# Tuning a Minibinder Against Shikimate Kinase

The starting design is a helical, 76-residue minibinder set against shikimate kinase from Phascolarctobacterium.

Target: MKNIVLIGMPGCGKSTFGKRMAKRLQLPFYDADTVLEEREQRTIKAFFAESEDAFRAAETRTLAYLAECDGAVIATGGGAVKRAENMELLKRGGVVVFIDRKPENIIGCIAGDARPLLAADKQKLYTLYNERIALYRRYADYTIDNNGDFGRVLHELLNIAAKLEG

Starting design: MSEEARKNLRKRFSAVSEEILKLVEEYADKFIKRGADYDTIFELFGEAYDAEVEKARVGREEAIRRFRKWLEKQLQ

Predicted structure:
Amino acid sequence: MKNIVLIGMPGCGKSTFGKRMAKRLQLPFYDADTVLEEREQRTIKAFFAESEDAFRAAETRTLAYLAECDGAVIATGGGAVKRAENMELLKRGGVVVFIDRKPENIIGCIAGDARPLLAADKQKLYTLYNERIALYRRYADYTIDNNGDFGRVLHELLNIAAKLEG
Amino acid sequence: MSEEARKNLRKRFSAVSEEILKLVEEYADKFIKRGADYDTIFELFGEAYDAEVEKARVGREEAIRRFRKWLEKQLQ
């Protein structure tokens, strides 16, 4: 069975939906960032303190390892699409699903005392989204709109998995 | 939580009961104040959805008790 590879923005729900999808399909689930930290014995924050290139090299090593899985659900880091090599590795035995959640919706359900900070964070997320949206669309085999009901989005992901078995 | 944020939560959780949504509203503010990232906040939504679904298996009181226990563990 092909792997199901989830791509998208930070906060788009890759791991949240990926875990639940994998549980319902009785497949293994991997969060690439978690696997990276475990295998490298080093935090992502520590990698970025050295350089972004150090992190991206470790990310590519991790994705090469995960790409060898057979029938896993893999949630990638938000920047995995920045290196074409990563996507080439993942597509050989996997199907790429883009979970498209707009920055306004990533922030919009959060409120209270943190609302002014959310406005500043929203601008950063819009900048990041604008920089990456073309890459997410380029590599996606399927796109899921995650700007609506949680249960509906999960159902759509499970429908995609059913198509891959057929 | 602002009225706007509550309205947005309702849009995303049409099948989730008011009692669980009130917990989400309360704990989301606490998580944000402790520096939770957007992936962590979204996992709170996933756990709330699971708690609603779990009512059918273990009953309303037990599902909510388990969800509250999970919420408190995240704040430790």
């Amino acid at each position: 069975m092909k792997n199901i590879v989830l791509i998208g923005m930070p906060g788009c729900g890759k791991s949240t939906f990926g875990k639940r999808m994998a549980k319902r399909l009785q497949l293994p689930f991997y969060d690439a960032d978690t696997v990276l930290e475990e295998r490298e014995q080093r935090t992502i924050k520590a990698f970025f303190a050295e350089s972004e290139d150090a992190f991206r090299a470790a990310e590519t090593r991790t994705l090469a390892y995960l790409a060898e899985c057979d029938g896993a659900v893999i949630a990638t880091g938000g920047g995995a699409v920045k290196r074409a090599e990563n996507m080439e590795l993942l597509k050989r035995g996997g199907v790429v699903v883009f979970i498209d959640r707009k920055p306004e919706n990533i922030i919009g359900c959060i409120a209270g005392d943190a609302r002014p900070l959310l406005a500043a964070d929203k601008q950063k997320l819009y900048t990041l989204y604008n920089e990456r949206i073309a890459l997410y669309r380029r590599y996606a085999d399927y796109t899921i709109d995650n700007n609506g009901d949680f249960g509906r989005v999960l159902h759509e992901l499970l429908n995609i998995a059913a198509k891959l078995e057929g | 939580m602002s009225e706007e944020a509550r309205k947005n939560l309702r849009k995303r959780f049409s099948a989730v009961s008011e009692e669980i949504l009130k917990l989400v509203e309360e704990y989301a503010d606490k998580f944000i104040k402790r520096g939770a990232d957007y992936d962590t906040i979204f996992e709170l939504f996933g756990e709330a959805y699971d708690a609603e679904v779990e009512k059918a298996r273990v009953g309303r009181e037990e599902a909510i008790r388990r969800f509250r226990k999970w919420l408190e563990k995240q704040l430790q």

All structures and outcomes here are computed predictions, untested by experiment.

The binder's third helix supplies much of the interface. Tyr38 rests among target Ile106, Ile107 and Ile110, Phe42 nestles against target Phe17 and Phe150, and Glu43, Glu47 and Asp50 form salt bridges with target Arg20. The first two helices add contacts around the target loop at Cys109 to Asp113.

## 1. R12F/F13I/I32V/E47K

Problem: True or false: R12F/F13I/I32V/E47K is predicted to outperform the starting design.

Solution: False, it does far worse, with no reliable placement on the target. Arg12 originally hydrogen-bonds to target Asn146, which phenylalanine's side chain cannot do, and Lys47 would put a positive charge beside target Arg20. Either could contribute.

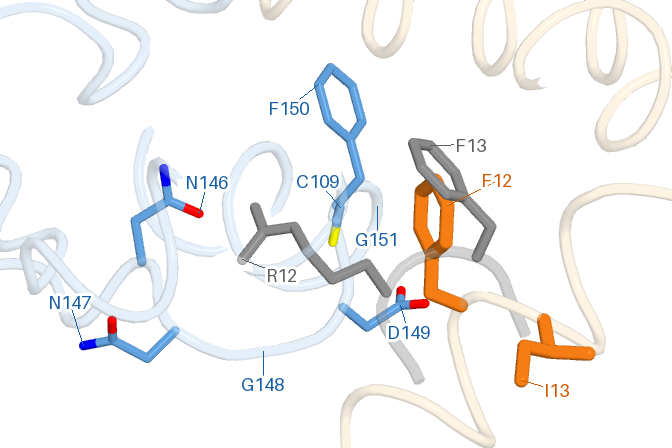
R12F/F13I overlaid on the earlier pose near target Asn146 and Phe150, with old side chains gray, new ones orange and target residues blue. Here and below, any dashes link polar atoms that lie close in one sampled model; the text goes by what most predictions agree on, which may be fewer bonds.

## 2. L9A/F13L/E43K

Problem: Predicted gain, loss or no change from L9A/F13L/E43K?

Solution: A large loss, leaving no dependable pose. Glu43 pairs with target Lys19 and Arg20, so lysine there probably meets repulsion. The other mutations shrink side chains touching target Cys109 and Phe150, but their effects cannot be separated.

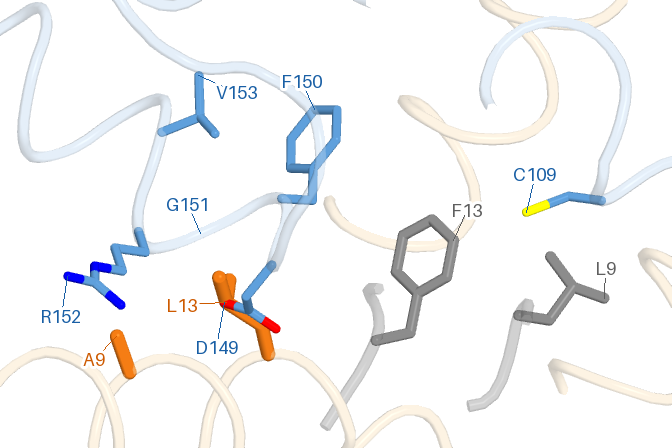
F13L/L9A overlaid on the earlier pose near target Cys109 and Phe150.

## 3. F13L/F42G/E43A/E47T

Problem: Would modelled binding be better or worse after F13L/F42G/E43A/E47T?

Solution: Far worse, and no convincing complex forms. Removing the Phe42 ring and two acidic partners of target Arg20 plausibly strips helix 3 of both packing and charge attraction.

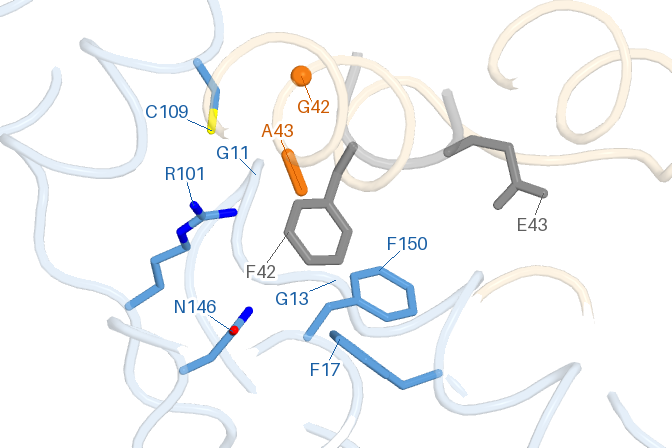
F42G/E43A near target Phe17, Arg101 and Phe150.

## 4. N8Q/R12Q

Problem: True or false: N8Q/R12Q is expected to bind better than the starting design.

Solution: True. In helix 1, Asn8 only grazes target Gly108, whereas the longer Gln8 hydrogen-bonds to target Asn105. Gln12 keeps arginine's bonds to target Asn146 and Gly148, and replaces a like-charge encounter with target Arg101 by a hydrogen bond. Either mutation may help, and this becomes the working design.

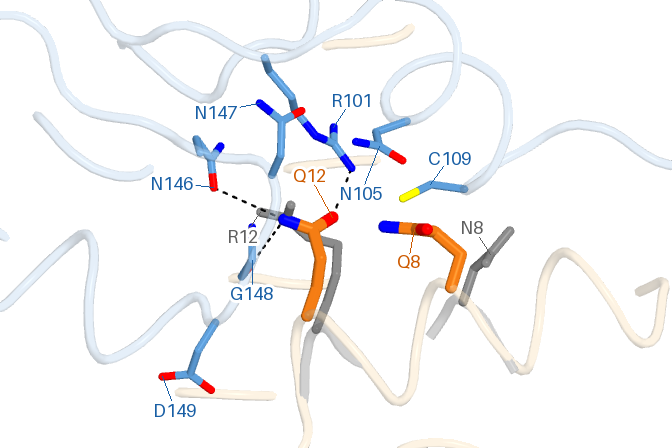
R12Q/N8Q near target Arg101, Asn105 and Asn146.

## 5. E43F/E47K/Y49F

Problem: Gain, loss or no change in predicted binding from E43F/E47K/Y49F?

Solution: A large loss, without a trustworthy pose. Two acids facing target Arg20 become a hydrophobic ring and a positive charge, probably spoiling the electrostatic match. Tyr49, against target Phe150, also loses its hydroxyl, to unknown effect.

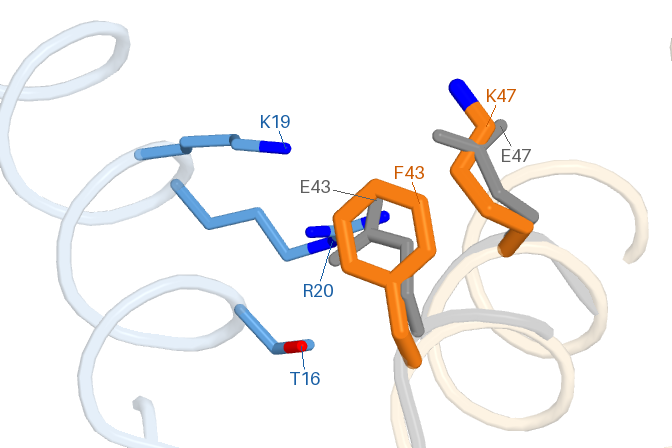
E43F/E47K overlaid on the earlier pose near target Thr16, Lys19 and Arg20.

## 6. R6K/F31L/F67Y

Problem: Is binding predicted to be better or worse after R6K/F31L/F67Y?

Solution: Better, so all three join the working design. None of these positions touches the target consistently, before or after. Elsewhere, Ser2 gains a backbone hydrogen bond with target Ala111, while Gln12 loses its bond to target Arg101. The contacts do not clearly explain the gain.

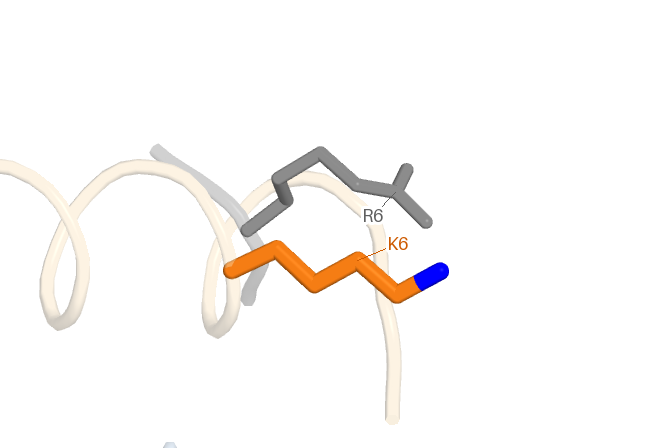
R6K, with no target residue close enough to show.

## 7. A5V/F13L/F42E/E47Y

Problem: True or false: A5V/F13L/F42E/E47Y is predicted to outperform the working design.

Solution: False, it falls far behind and cannot be placed reliably. Glu42 would bring a charge into the largely nonpolar site by target Phe17 and Phe150, and Tyr47 forfeits a salt bridge to target Arg20. Both are plausible causes.

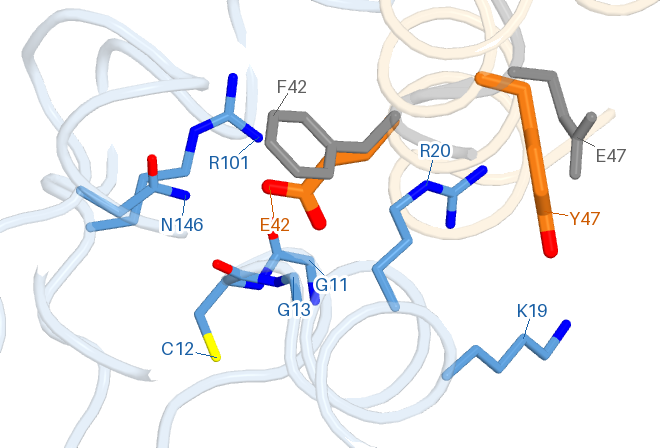
F42E/E47Y overlaid on the earlier pose near target Gly13, Arg20 and Arg101.

## 8. S2T/A5L/I32K

Problem: Expected gain, loss or no change from S2T/A5L/I32K?

Solution: A loss. In helix 2, Ile32 lies against target Ile110 and Arg115, whereas Lys32 forms a salt bridge with target Asp113. Thr2 and Leu5 meet target Gly112, the pose shifts, and Leu9 leaves target Cys109. The new bridge apparently cannot repay the lost packing.

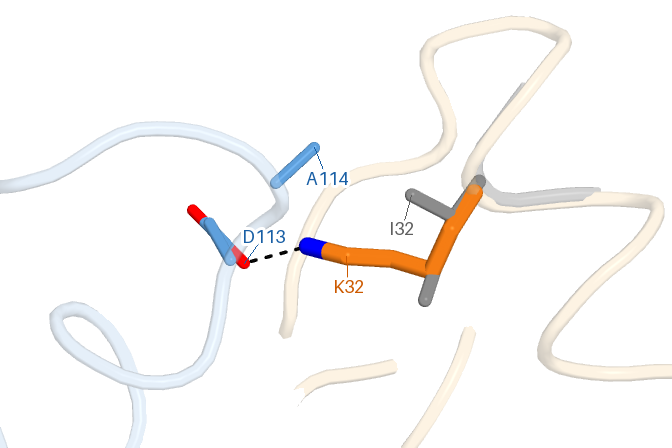
I32K near target Asp113 and Ala114, with the old binder overlaid on the new pose.

## 9. A5V/K33R/D50Q

Problem: Would computed binding be better or worse after A5V/K33R/D50Q?

Solution: Far worse. Gln50 gives up the salt bridge to target Arg20, and Arg33 loses lysine's contact with target Ala114. Val5 touches more of the target loop, but Ile32 parts from target Ile110. These losses seem to outweigh the added contact.

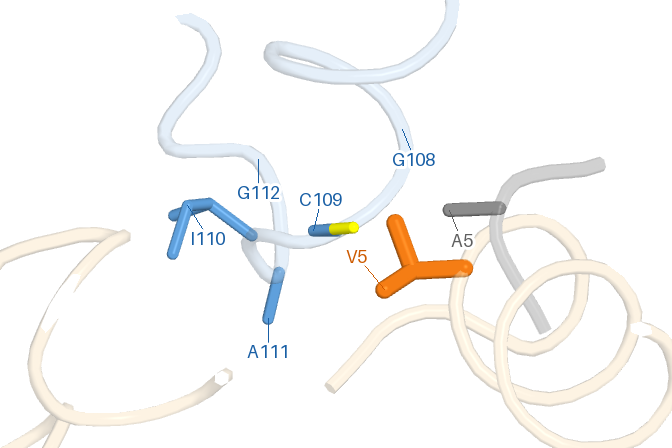
A5V near target Gly108, Cys109 and Ala111.

## 10. A5S/I41T/F42I/D50E

Problem: True or false: A5S/I41T/F42I/D50E is expected to beat the working design.

Solution: False, it is far worse, with no settled pose. Isoleucine is hydrophobic but may not fill the space that Phe42's flat ring occupies. Thr41 also makes a contact with target Cys109 more polar, and no single mutation can take the blame.

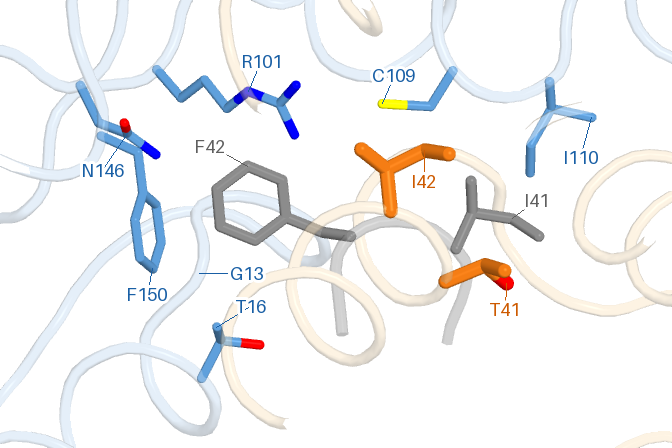
F42I/I41T overlaid on the earlier pose near target Arg101, Cys109 and Phe150.

## 11. F45Q/R60S

Problem: Predicted gain, loss or no change from F45Q/R60S?

Solution: Essentially no change, so the working design stays. Neither original side chain holds a steady target contact, and Gln45 merely brushes target Cys109, which may explain the tolerance.

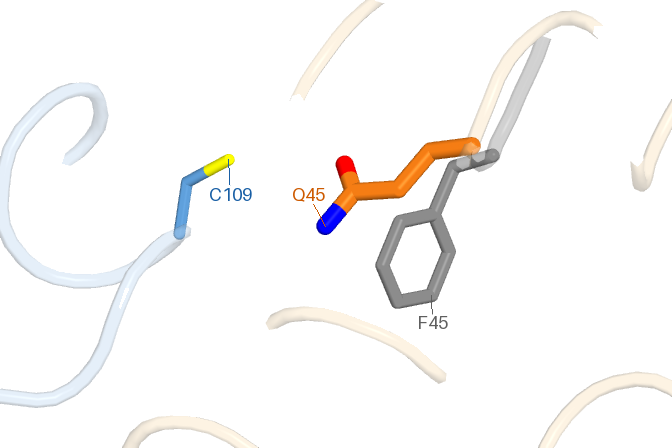
F45Q beside target Cys109.

## 12. I32W/E43Y

Problem: Is binding expected to be better or worse after I32W/E43Y?

Solution: Far worse. Trp32 keeps isoleucine's contacts and adds target Leu118. Tyr43 leans on target Thr16 and Lys19 but lacks glutamate's hydrogen bond to Thr16 and salt bridge to target Arg20. Those losses are a likely cause, though tryptophan's bulk may also matter.

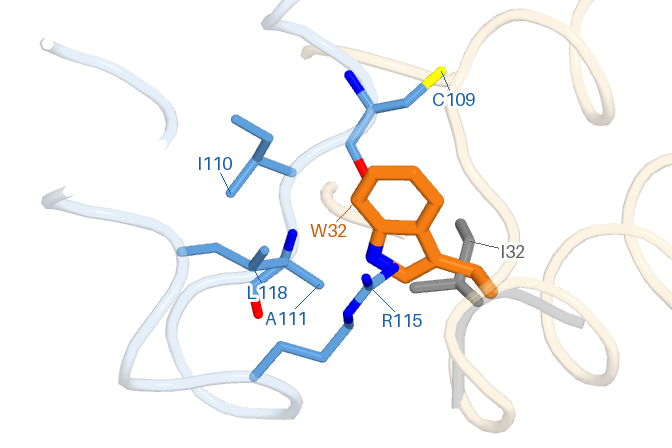
I32W near target Ile110, Arg115 and Leu118.

## 13. A56E/K69E

Problem: True or false: A56E/K69E is predicted to outperform the working design.

Solution: False, the two roughly tie, and neither mutation is kept. Both positions lack steady target contacts before and after, suggesting that extra negative charge does little without a partner.

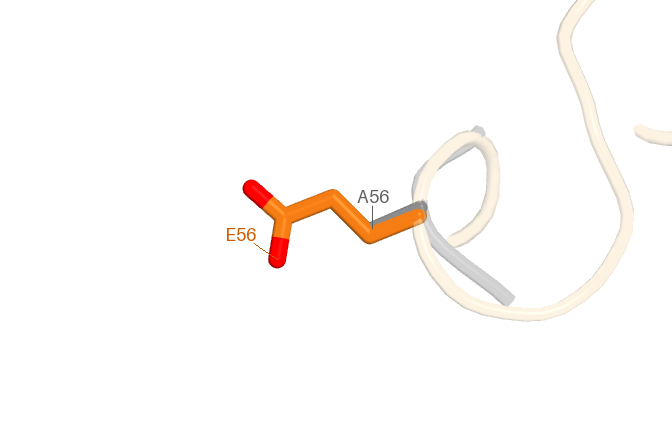
A56E, with no target residue close enough to show.

## 14. S2D/F13L/F45Q/V53I

Problem: Gain, loss or no change in modelled binding from S2D/F13L/F45Q/V53I?

Solution: A gain, and all four enter the working design. Asp2 trades serine's backbone bond with target Ala111 for a salt bridge to target Arg115, an appealing but unproven explanation. Gln45 and Ile53 only skim the target, while Gln12 regains its bond to target Arg101. Leu13 still contacts target Phe150, so earlier variants containing F13L probably suffer from their other mutations.

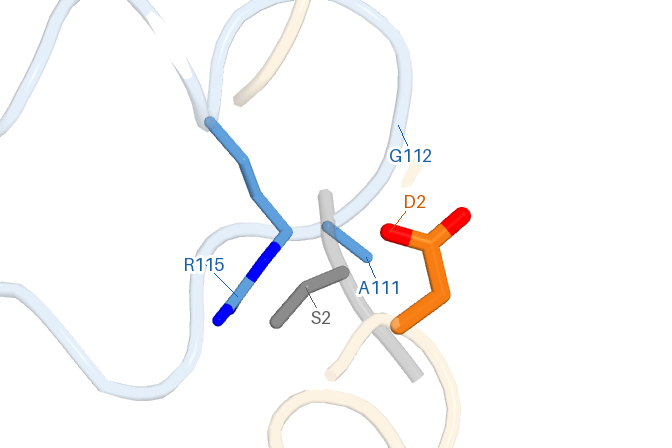
S2D near target Ala111, Gly112 and Arg115.

## 15. Q12L/L13A/D39P

Problem: Would predicted binding be better or worse after Q12L/L13A/D39P?

Solution: Far worse, with no credible pose. Leu12 cannot make glutamine's side-chain bonds to target Arg101 and Asn146, Ala13 offers target Phe150 less surface, and Pro39 removes the acid that bonds to the backbone of target Gly11. Any of these could contribute.

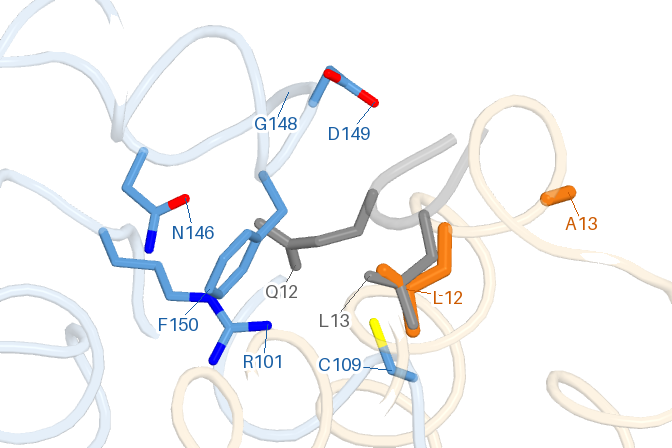
Q12L/L13A overlaid on the earlier pose near target Arg101, Asn146 and Phe150.

## 16. Q12R/Y49H

Problem: True or false: Q12R/Y49H is expected to bind better than the working design.

Solution: False, it underperforms. Arg12 returns a positive charge beside target Arg101 and loses the hydrogen bonds to target Arg101, Asn146 and Gly148. His49 retains target Phe150 but loses Gly151. Repulsion would fit variant 4 as well, although neither variant isolates position 12.

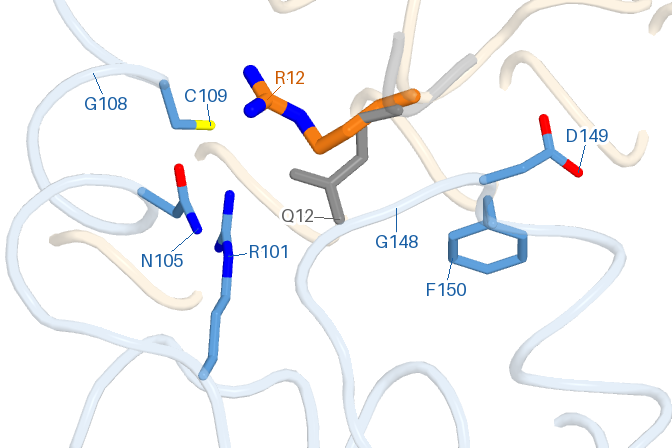
Q12R near target Arg101, Gly148 and Phe150.

## What the target wants

The best design overall is variant 14, which carries S2D/R6K/N8Q/R12Q/F13L/F31L/F45Q/V53I/F67Y and is predicted to bind far better than the start.

Final design: MDEEAKKQLRKQLSAVSEEILKLVEEYADKLIKRGADYDTIFELQGEAYDAEIEKARVGREEAIRRYRKWLEKQLQ

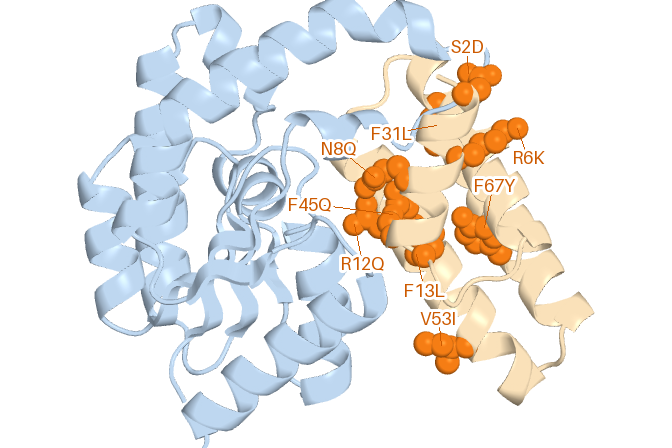
The final complex, with the target pale blue, the binder pale orange and side chains that differ from the start as orange spheres.

The predictions favor a third helix with acids at 43, 47 and 50 facing target Arg20, and an aromatic Phe42 against target Phe17 and Phe150. Hydrophobic Ile32, Tyr38 and Ile41 cover target Ile110, although Tyr38 is never varied, while Leu13 and Tyr49 flank target Phe150. In helix 1, the favored design has a neutral hydrogen-bonding glutamine at 12 near target Arg101, another at 8, and an acid at 2 for target Arg115.

Because mutations always arrive in groups, these preferences are inferences. The predictions argue against removing or reversing the charges facing target Arg20, replacing Phe42, and placing a positive or hydrophobic side chain at binder position 12.